Nanobody mutations against a Hymenobacter response regulator

The nanobody covers a surface made of two helices, a short strand and neighboring loops on a response regulator transcription factor from Hymenobacter. No one has measured binding here: every structure and effect described comes from a prediction model.

Target sequence, possibly a single domain: MKILLVEDDEEKRQQLSHFAHHELGAVVTEARSRQSGVNALLREPFDLIILDMTMPTYDVTPTEDGGRPQAYAGRDILQQMDRHGITTKAIVVTQFDRFGQAEDEITLQVLDAQLEAAFPATYVGAVYYNVGYAGWREALRAVVQQLGFAGTE

Starting nanobody: QVQLQESGGGLVMTGGSLRLSCAVSGRFDRLAAAAWFRQAPGKEREFVSGMRMRDDSTYSADSVKDRFTISRDKTKNTVYLQMNSLKPEDTAVYYCAATRVRGMENYFKEEDFGYWGQGTQVTVSS

A model of the two together, with the target as the first chain:
Amino acid sequence: MKILLVEDDEEKRQQLSHFAHHELGAVVTEARSRQSGVNALLREPFDLIILDMTMPTYDVTPTEDGGRPQAYAGRDILQQMDRHGITTKAIVVTQFDRFGQAEDEITLQVLDAQLEAAFPATYVGAVYYNVGYAGWREALRAVVQQLGFAGTE
Amino acid sequence: QVQLQESGGGLVMTGGSLRLSCAVSGRFDRLAAAAWFRQAPGKEREFVSGMRMRDDSTYSADSVKDRFTISRDKTKNTVYLQMNSLKPEDTAVYYCAATRVRGMENYFKEEDFGYWGQGTQVTVSS
């Protein structure tokens, strides 16, 4: 199984990559921004993409700040997949349970429902990543087991 | 899309029983949790009972925990609320709620659920 992991936070990326490699038996390709994630998807096929929702547009380097983190960068990647006809299954793994500001703020649960409605072919669900509660490991395992790579027509 | 439709509400006498059903269309196997909420006239909507789909563990509000039982039937894609020993204060509109979001420690607040039914009226008369 070949996984693209799009995650800018080094610690979370290392935890997810280690889990995918050792517990899912996956070969993991990492991307650290919206743009590098899209570039990887256009370059080669994957069986699953694991997306953070909030990330910078470009990779952070010692000389570049990558731009401000975008609250809906993971949604932008889903939109790009739809535009390019990429049907790879995508799961969101995020540390945030709320998105947006003030009167426009929504919960992760509302965002999940919106993404499921907008991207039914690719978006499969969301997992809340809580550093203090390791429920995300069992959640990811359960989602991967449920995906089944049955042929699509 | 997950869609929820409640049924089984109605008029019942104090001390009676009623079973509510919540039919789930869409990917029932993708649900992480389901719950029942209720709203009495002039009051805020409150949690009644919920369950985790992974292991069928259940939680109930203290006011109902000995009288109400949440359950599901995987073959019928349906969530149930069995209500026993009904009291006039149980009179409310009952709502089915569900979420697909996994990894949460608990699922008992309104904000924990992204899918909602339209509600079914339960009236308990003296």
């Amino acid at each position: 199984m070949k996984i693209l992991l799009v995650e800018d936070d080094e610690e979370k990326r290392q935890q997810l990559s280690h889990f995918a490699h050792h517990e899912l038996g996956a070969v993991v390709t990492e991307a650290r921004s919206r743009q590098s994630g899209v570039n990887a998807l256009l370059r080669e096929p994957f069986d699953l993409i694991i997306l953070d929702m909030t990330m910078p547009t470009y990779d952070v380097t010692p000389t570049e700040d990558g731009g401000r983190p975008q609250a809906y960068a993971g949604r932008d990647i889903l939109q790009q997949m739809d535009r390019h006809g990429i049907t790879t299954k995508a799961i969101v793994v995020t540390q945030f349970d709320r998105f947006g500001q003030a009167e426009d703020e929504i919960t992760l649960q509302v965002l999940d429902a919106q993404l499921e409605a907008a991207f039914p072919a690719t978006y499969v669900g969301a997992v809340y990543y809580n550093v203090g509660y390791a429920g995300w490991r069992e959640a990811l395992r359960a989602v991967v087991q449920q995906l089944g790579f049955a042929g699509t027509e | 899309q997950v869609q929820l439709q409640e049924s089984g509400g109605g008029l019942v006498m104090t001390g009676g029983s009623l079973r509510l059903s919540c039919a789930v269309s869409g990917r029932f196997d993708r649900l992480a949790a389901a719950a029942w909420f209720r709203q009495a006239p002039g009051k805020e909507r409150e949690f009644v009972s919920g369950m985790r789909m992974r292991d069928d563990s259940t939680y109930s509000a203290d006011s109902v925990k000995d009288r109400f039982t949440i359950s599901r039937d995987k073959t019928k894609n349906t969530v149930y609320l069995q209500m026993n020993s009904l009291k006039p204060e149980d009179t409310a509109v009952y709502y089915c709620a569900a979420t697909r979001v996994r990894g949460m420690e608990n699922y008992f607040k309104e904000e924990d659920f992204g899918y909602w039914g339209q509600g079914t009226q339960v009236t308990v008369s003296s």

Residues are numbered sequentially along each chain, without an antibody numbering scheme. The binder's CDR3 loop runs along target A126 to Y128, while CDR1 reaches target V124 and Q146 and CDR2 meets target E138. Each round mutates the running best, initially the starting nanobody, and is compared with it.

Round 1 tries M104L in CDR3, where the methionine rests against target Y128. The mutant ranks lower and is dropped. The model cannot place it reliably; perhaps branched leucine fits the ring less well than flexible methionine.

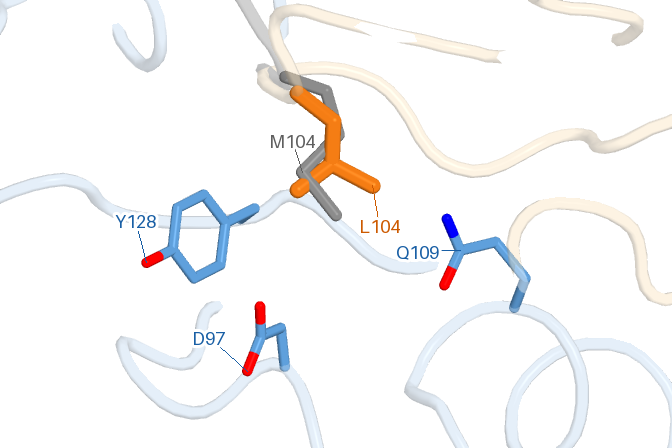
M104L near target D97, Q109 and Y128, with the old side chain gray, the new one orange and target residues blue. Dashes in these pictures mark polar contacts in a single prediction; the text counts only contacts that most of the models share.

Round 2 makes R102Y in CDR3. The arginine lies against target A139, and its backbone hydrogen-bonds to the backbone of target A126 and Y128. The ranking is essentially unchanged, so arginine stays. Tyrosine keeps those bonds and adds contact with target V127 and V143, but binder R100 loses its salt bridge to target D112, possibly cancelling the gain.

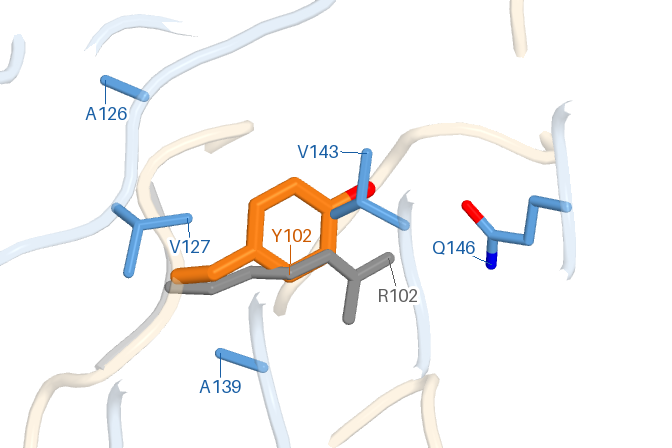
R102Y with target A126, V127, A139 and V143.

Round 3 combines V101Q+R102V+E105D in CDR3. Besides the backbone pairing at binder 102, this involves V101, nestled against target L108, Q109 and D112, and E105, against target Y133. By the model, the variant is much less likely to bind. No dependable pose emerges, and this round alone cannot assign blame.

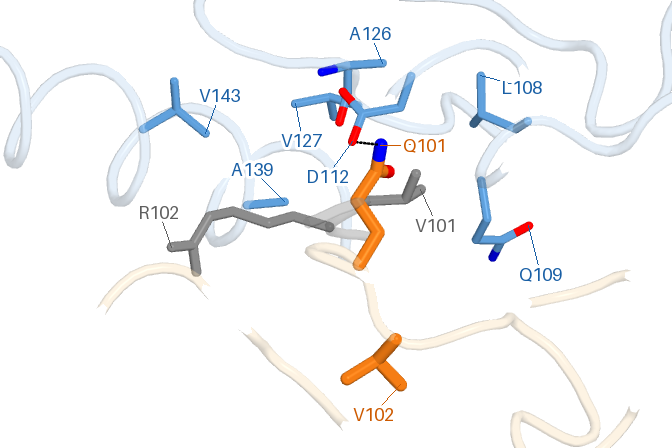
V101Q and R102V with target L108, Q109, D112, V127 and A139.

Round 4 tests V101Q alone, replacing the valine beside target L108, Q109 and D112. The calculation strongly disfavors it. Again the pose is uncertain, and this mutation would be enough to explain round 3. A longer, polar side chain probably suits this partly nonpolar spot poorly.

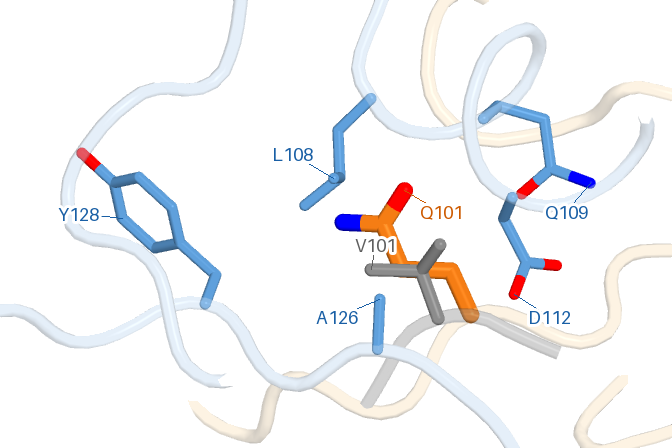
V101Q with target L108, Q109 and D112.

In round 5, E111V removes a CDR3 glutamate that forms a salt bridge with target R98. It performs about equally in silico and is not kept. Valine only grazes target R98, T107 and Q109, suggesting that the salt bridge contributes little.

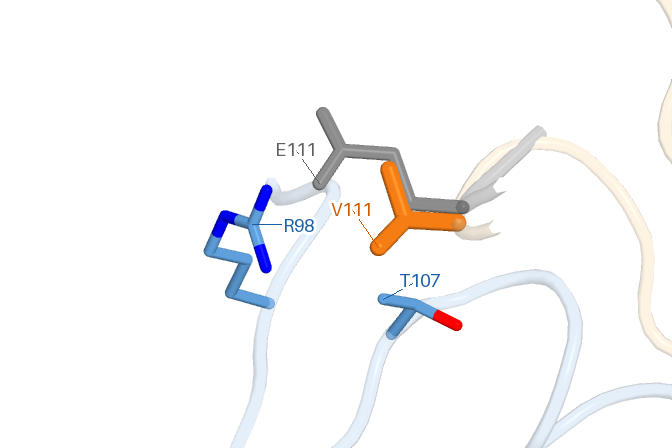
E111V with target R98 and T107.

Round 6 brings R100I+R102F+E105Y. Binder R100, in CDR3, lies against target D112 and E116, pairs its charge with the former and hydrogen-bonds to the backbone of target V124; the other two residues touch target A139 and Y133. The set ranks far lower. With no trustworthy pose, losing a positive charge beside two acids is a plausible but untested cause.

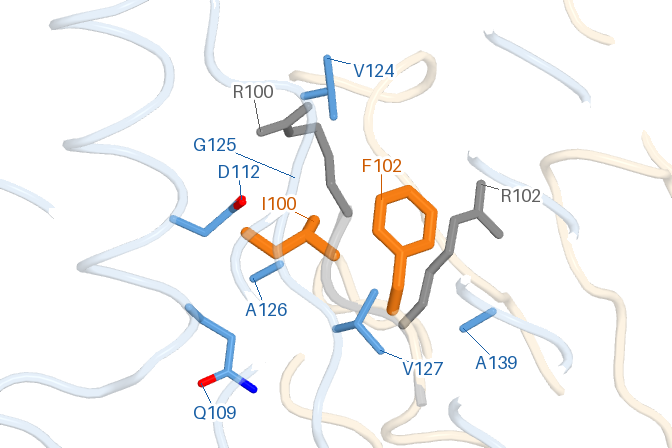
R100I and R102F with target D112, V124, A126 and A139.

Round 7 applies R102L to the arginine over target A139. It is predicted to stabilize the complex and becomes the running best. Leucine preserves the backbone bonds and touches both target V127 and A139. This nonpolar patch seems to suit a medium-sized hydrocarbon better than charged arginine or bulky tyrosine.

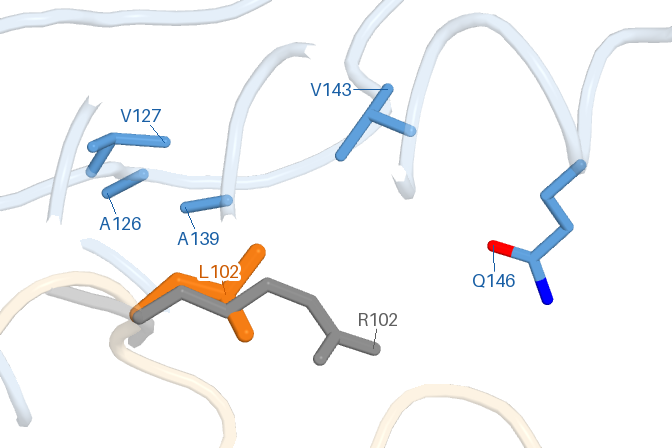
R102L with target A126, V127, A139 and V143.

Round 8 makes D112N at the binder's own D112, a CDR3 residue that brushes target Q109. The calculation shows no real preference, and the mutation is set aside. Asparagine is just as peripheral, and binder D29 loses its backbone hydrogen bond to target Q146 without evident cost.

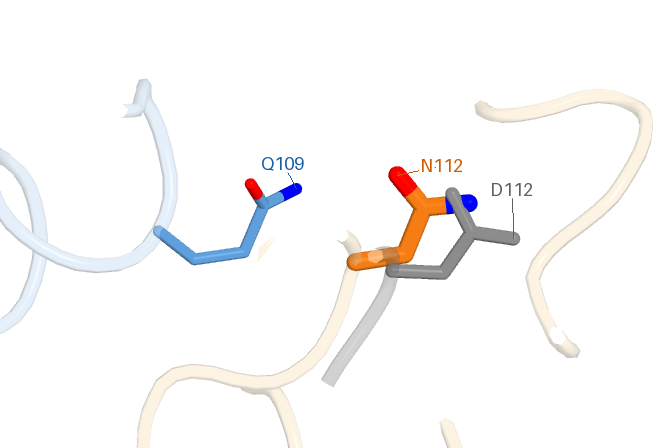
Binder D112N beside target Q109.

Round 9 joins V101Q+M104N+Y115K in CDR3. The valine meets target L108, Q109 and D112, the methionine meets target Y128, and the tyrosine skims target D112, A113 and E116. The combination underperforms badly in silico. It has no reliable pose, and V101Q may again suffice to explain that.

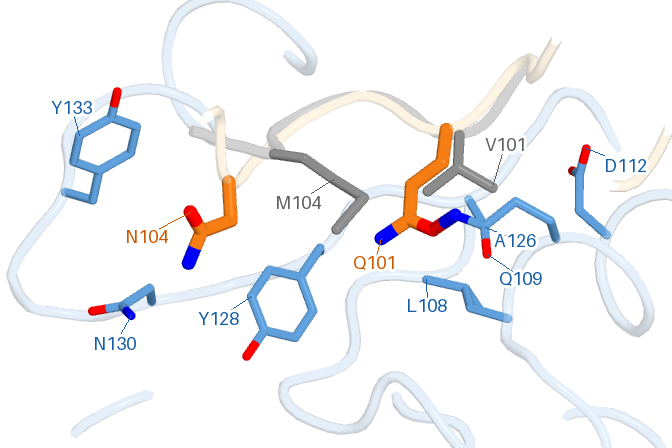
V101Q and M104N with target L108, Q109, D112 and Y128.

Round 10 tries D112N+F113L+G114Q, changing three CDR3 residues that each only brush target Q109. The model finds this design more likely to bind, and all three are carried forward. Binder Q114 lies against target Q109 and hydrogen-bonds to its backbone and to target D112. Binder N112 stays peripheral, L113 has no persistent contact, and R30 and R100 lose their hydrogen bonds to target V124. The glutamine's new bonds are an attractive explanation, especially as D112N alone was neutral, but its effect is not separated from that of F113L.

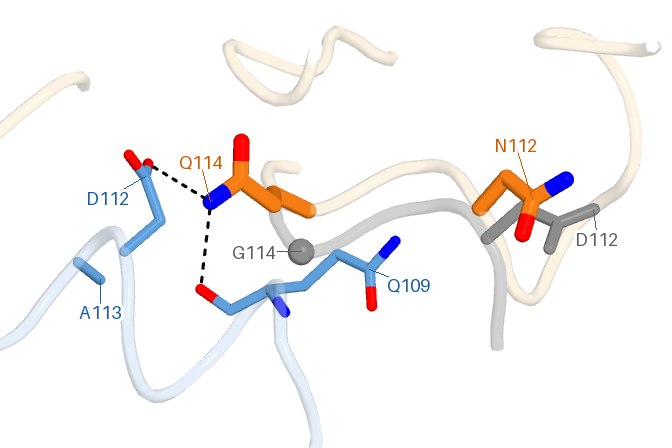
G114Q and D112N with target Q109, D112 and A113.

Round 11 introduces R30V+V101I+G103D. Binder R30, in CDR1, touches target V124 and sits near the like-charged target K89. Binder V101 meets target L108, Q109 and D112, while G103 in CDR3 lightly contacts target V127, Y128, Y133, G135, W136 and A139. The set is strongly disfavored by the calculation. No convincing pose results; crowding at binder 101 or 103 is possible, but no mutation is isolated.

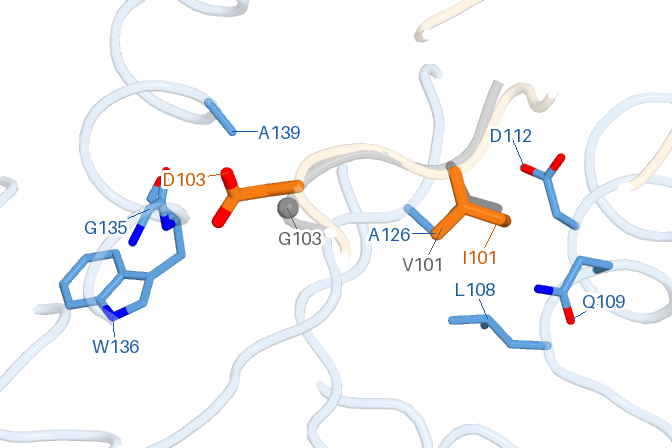
G103D and V101I with target L108, D112, G135 and W136.

Round 12 shortens the leucine over target V127 and A139 with L102V. The design ranks far lower, so leucine stays. Valine keeps the same partners and backbone bonds, so local contacts do not explain the drop. Elsewhere binder R100 regains its bond to target V124, but binder D29, R30 and R54 lose contacts with target Q146, V124 and A142, respectively. The shorter side chain may alter how the nanobody sits.

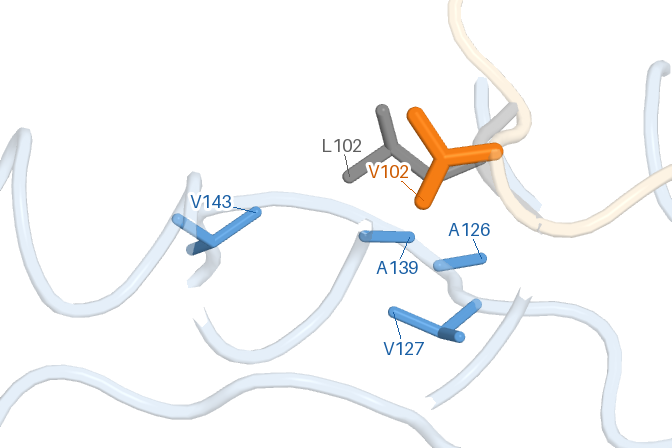
L102V with target A126, V127, A139 and V143.

Round 13 tests G103S, at the glycine that skims target Y128, G135, W136 and their neighbors. It underperforms in silico and is discarded. Yet serine hydrogen-bonds to the backbone of target Y128 and W136 and presses against G135 and W136, while binder R100 regains its bond to target V124. These gains do not account for the result; the loop may need glycine's small size or backbone freedom.

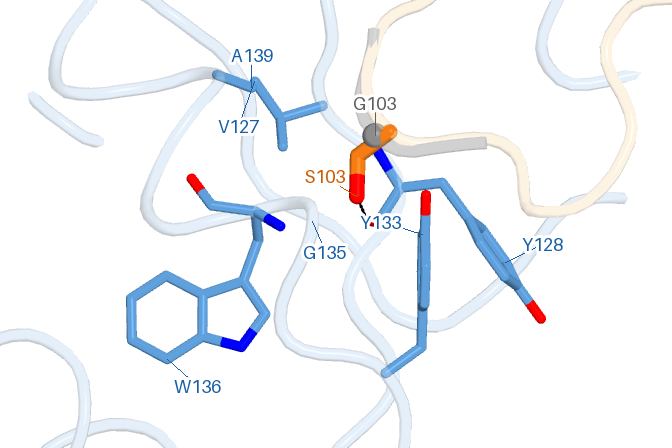
G103S with target Y128, G135 and W136.

Round 14 makes D29N in CDR1, where the aspartate hydrogen-bonds to target Q146 through backbone and side chain. A large destabilization of the complex is predicted. Asparagine holds no lasting contact and binder R30 leaves target V124, while binder R27 and R100 gain bonds to target P120 and V124. CDR1 appears to rearrange, so the aspartate may help shape it.

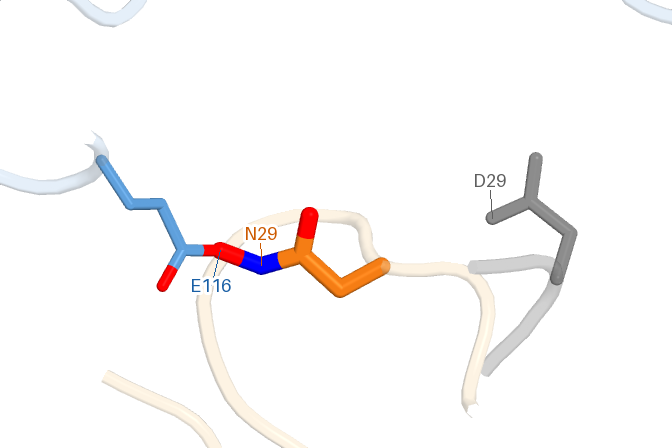
D29N near target E116, with the old binder laid onto the new pose.

Round 15 tries R54H in CDR2, where the arginine now rests on target A142. The mutant outperforms the running best in silico and replaces it. Histidine touches the same alanine, leaving the gain unexplained by contacts, although a compact ring may sit more easily on this helix.

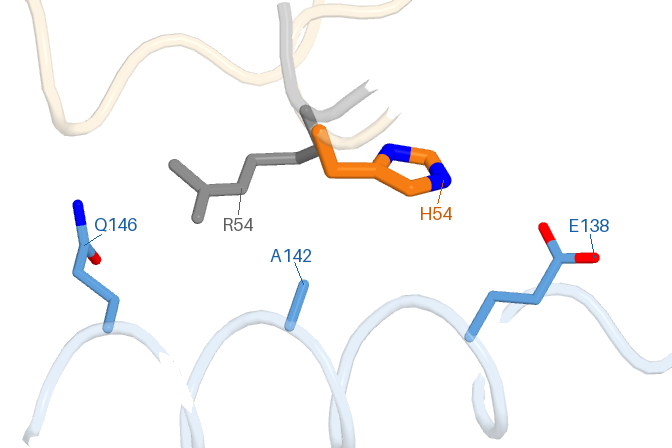
R54H with target E138, A142 and Q146.

In round 16, Y115P replaces the tyrosine that grazes target D112 and A113. By the model, binding becomes far less likely. Proline makes no sustained contact, and neighboring binder Q114 loses both hydrogen bonds, suggesting a distorted backbone. Binder D55 also approaches the like-charged target E138, though binder R30 regains its bond to target V124.

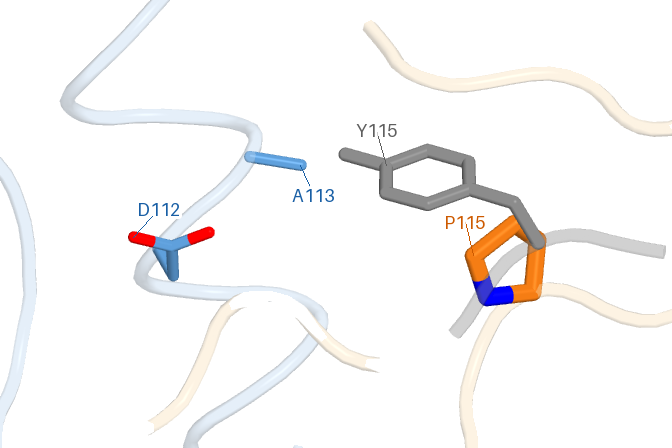
Y115P with target D112 and A113.

Round 17 combines R27N+L102F+Q114N. Binder R27, in CDR1, has no regular partner, L102 covers target V127 and A139, and Q114 bonds to target Q109 and D112. The variant ranks lower and is not adopted. Binder N27 remains free, F102 keeps leucine's contacts and adds target V143, and N114 touches target Q109 without either hydrogen bond. Binder D55 again nears target E138. Asparagine's shorter reach may be responsible, but the mutations are not separated.

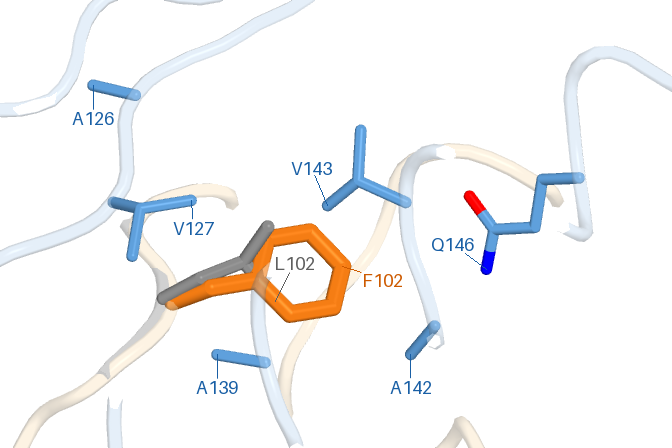
L102F with target A126, V127, A139 and V143.

The overall best is the round 15 design, carrying R54H+R102L+D112N+F113L+G114Q. It ranks far higher than the start, with a confidently predicted interface.

Final nanobody: QVQLQESGGGLVMTGGSLRLSCAVSGRFDRLAAAAWFRQAPGKEREFVSGMRMHDDSTYSADSVKDRFTISRDKTKNTVYLQMNSLKPEDTAVYYCAATRVLGMENYFKEENLQYWGQGTQVTVSS

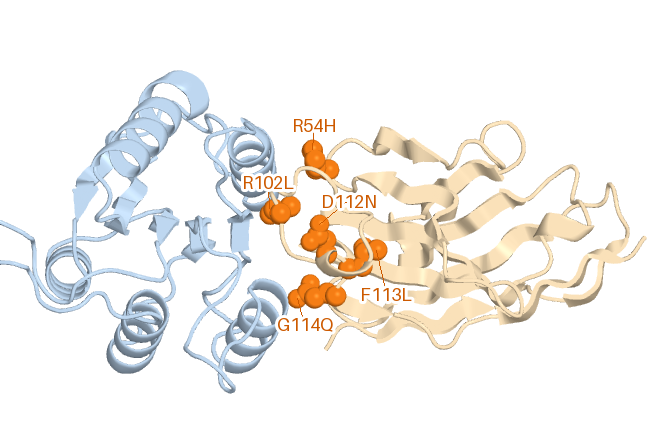
The final complex, with the target pale blue, the binder pale orange and side chains that differ from the start as orange spheres.

The predictions favor a binder whose CDR3 pairs its backbone with target A126 and Y128, with leucine at binder 102 covering target V127 and A139. Around it they favor small, nonpolar valine at 101 against target L108, glycine at 103, and flexible methionine at 104 against target Y128. The best model also places binder R100 in salt bridges with target D112 and E116, E105 against target Y133, and the long amide of Q114 within bonding reach of target Q109 and D112, though none of these three is tested alone. Outside CDR3, the calculation prefers aspartate at binder 29 by target Q146 and histidine at 54 on target A142.

The substitutions to avoid, by the model, are glutamine at binder 101, valine at 102, serine at 103, leucine at 104, asparagine at 29 and proline at 115. Removing the charge at binder 111 or 112 matters little, and extra contacts alone do not ensure a better prediction.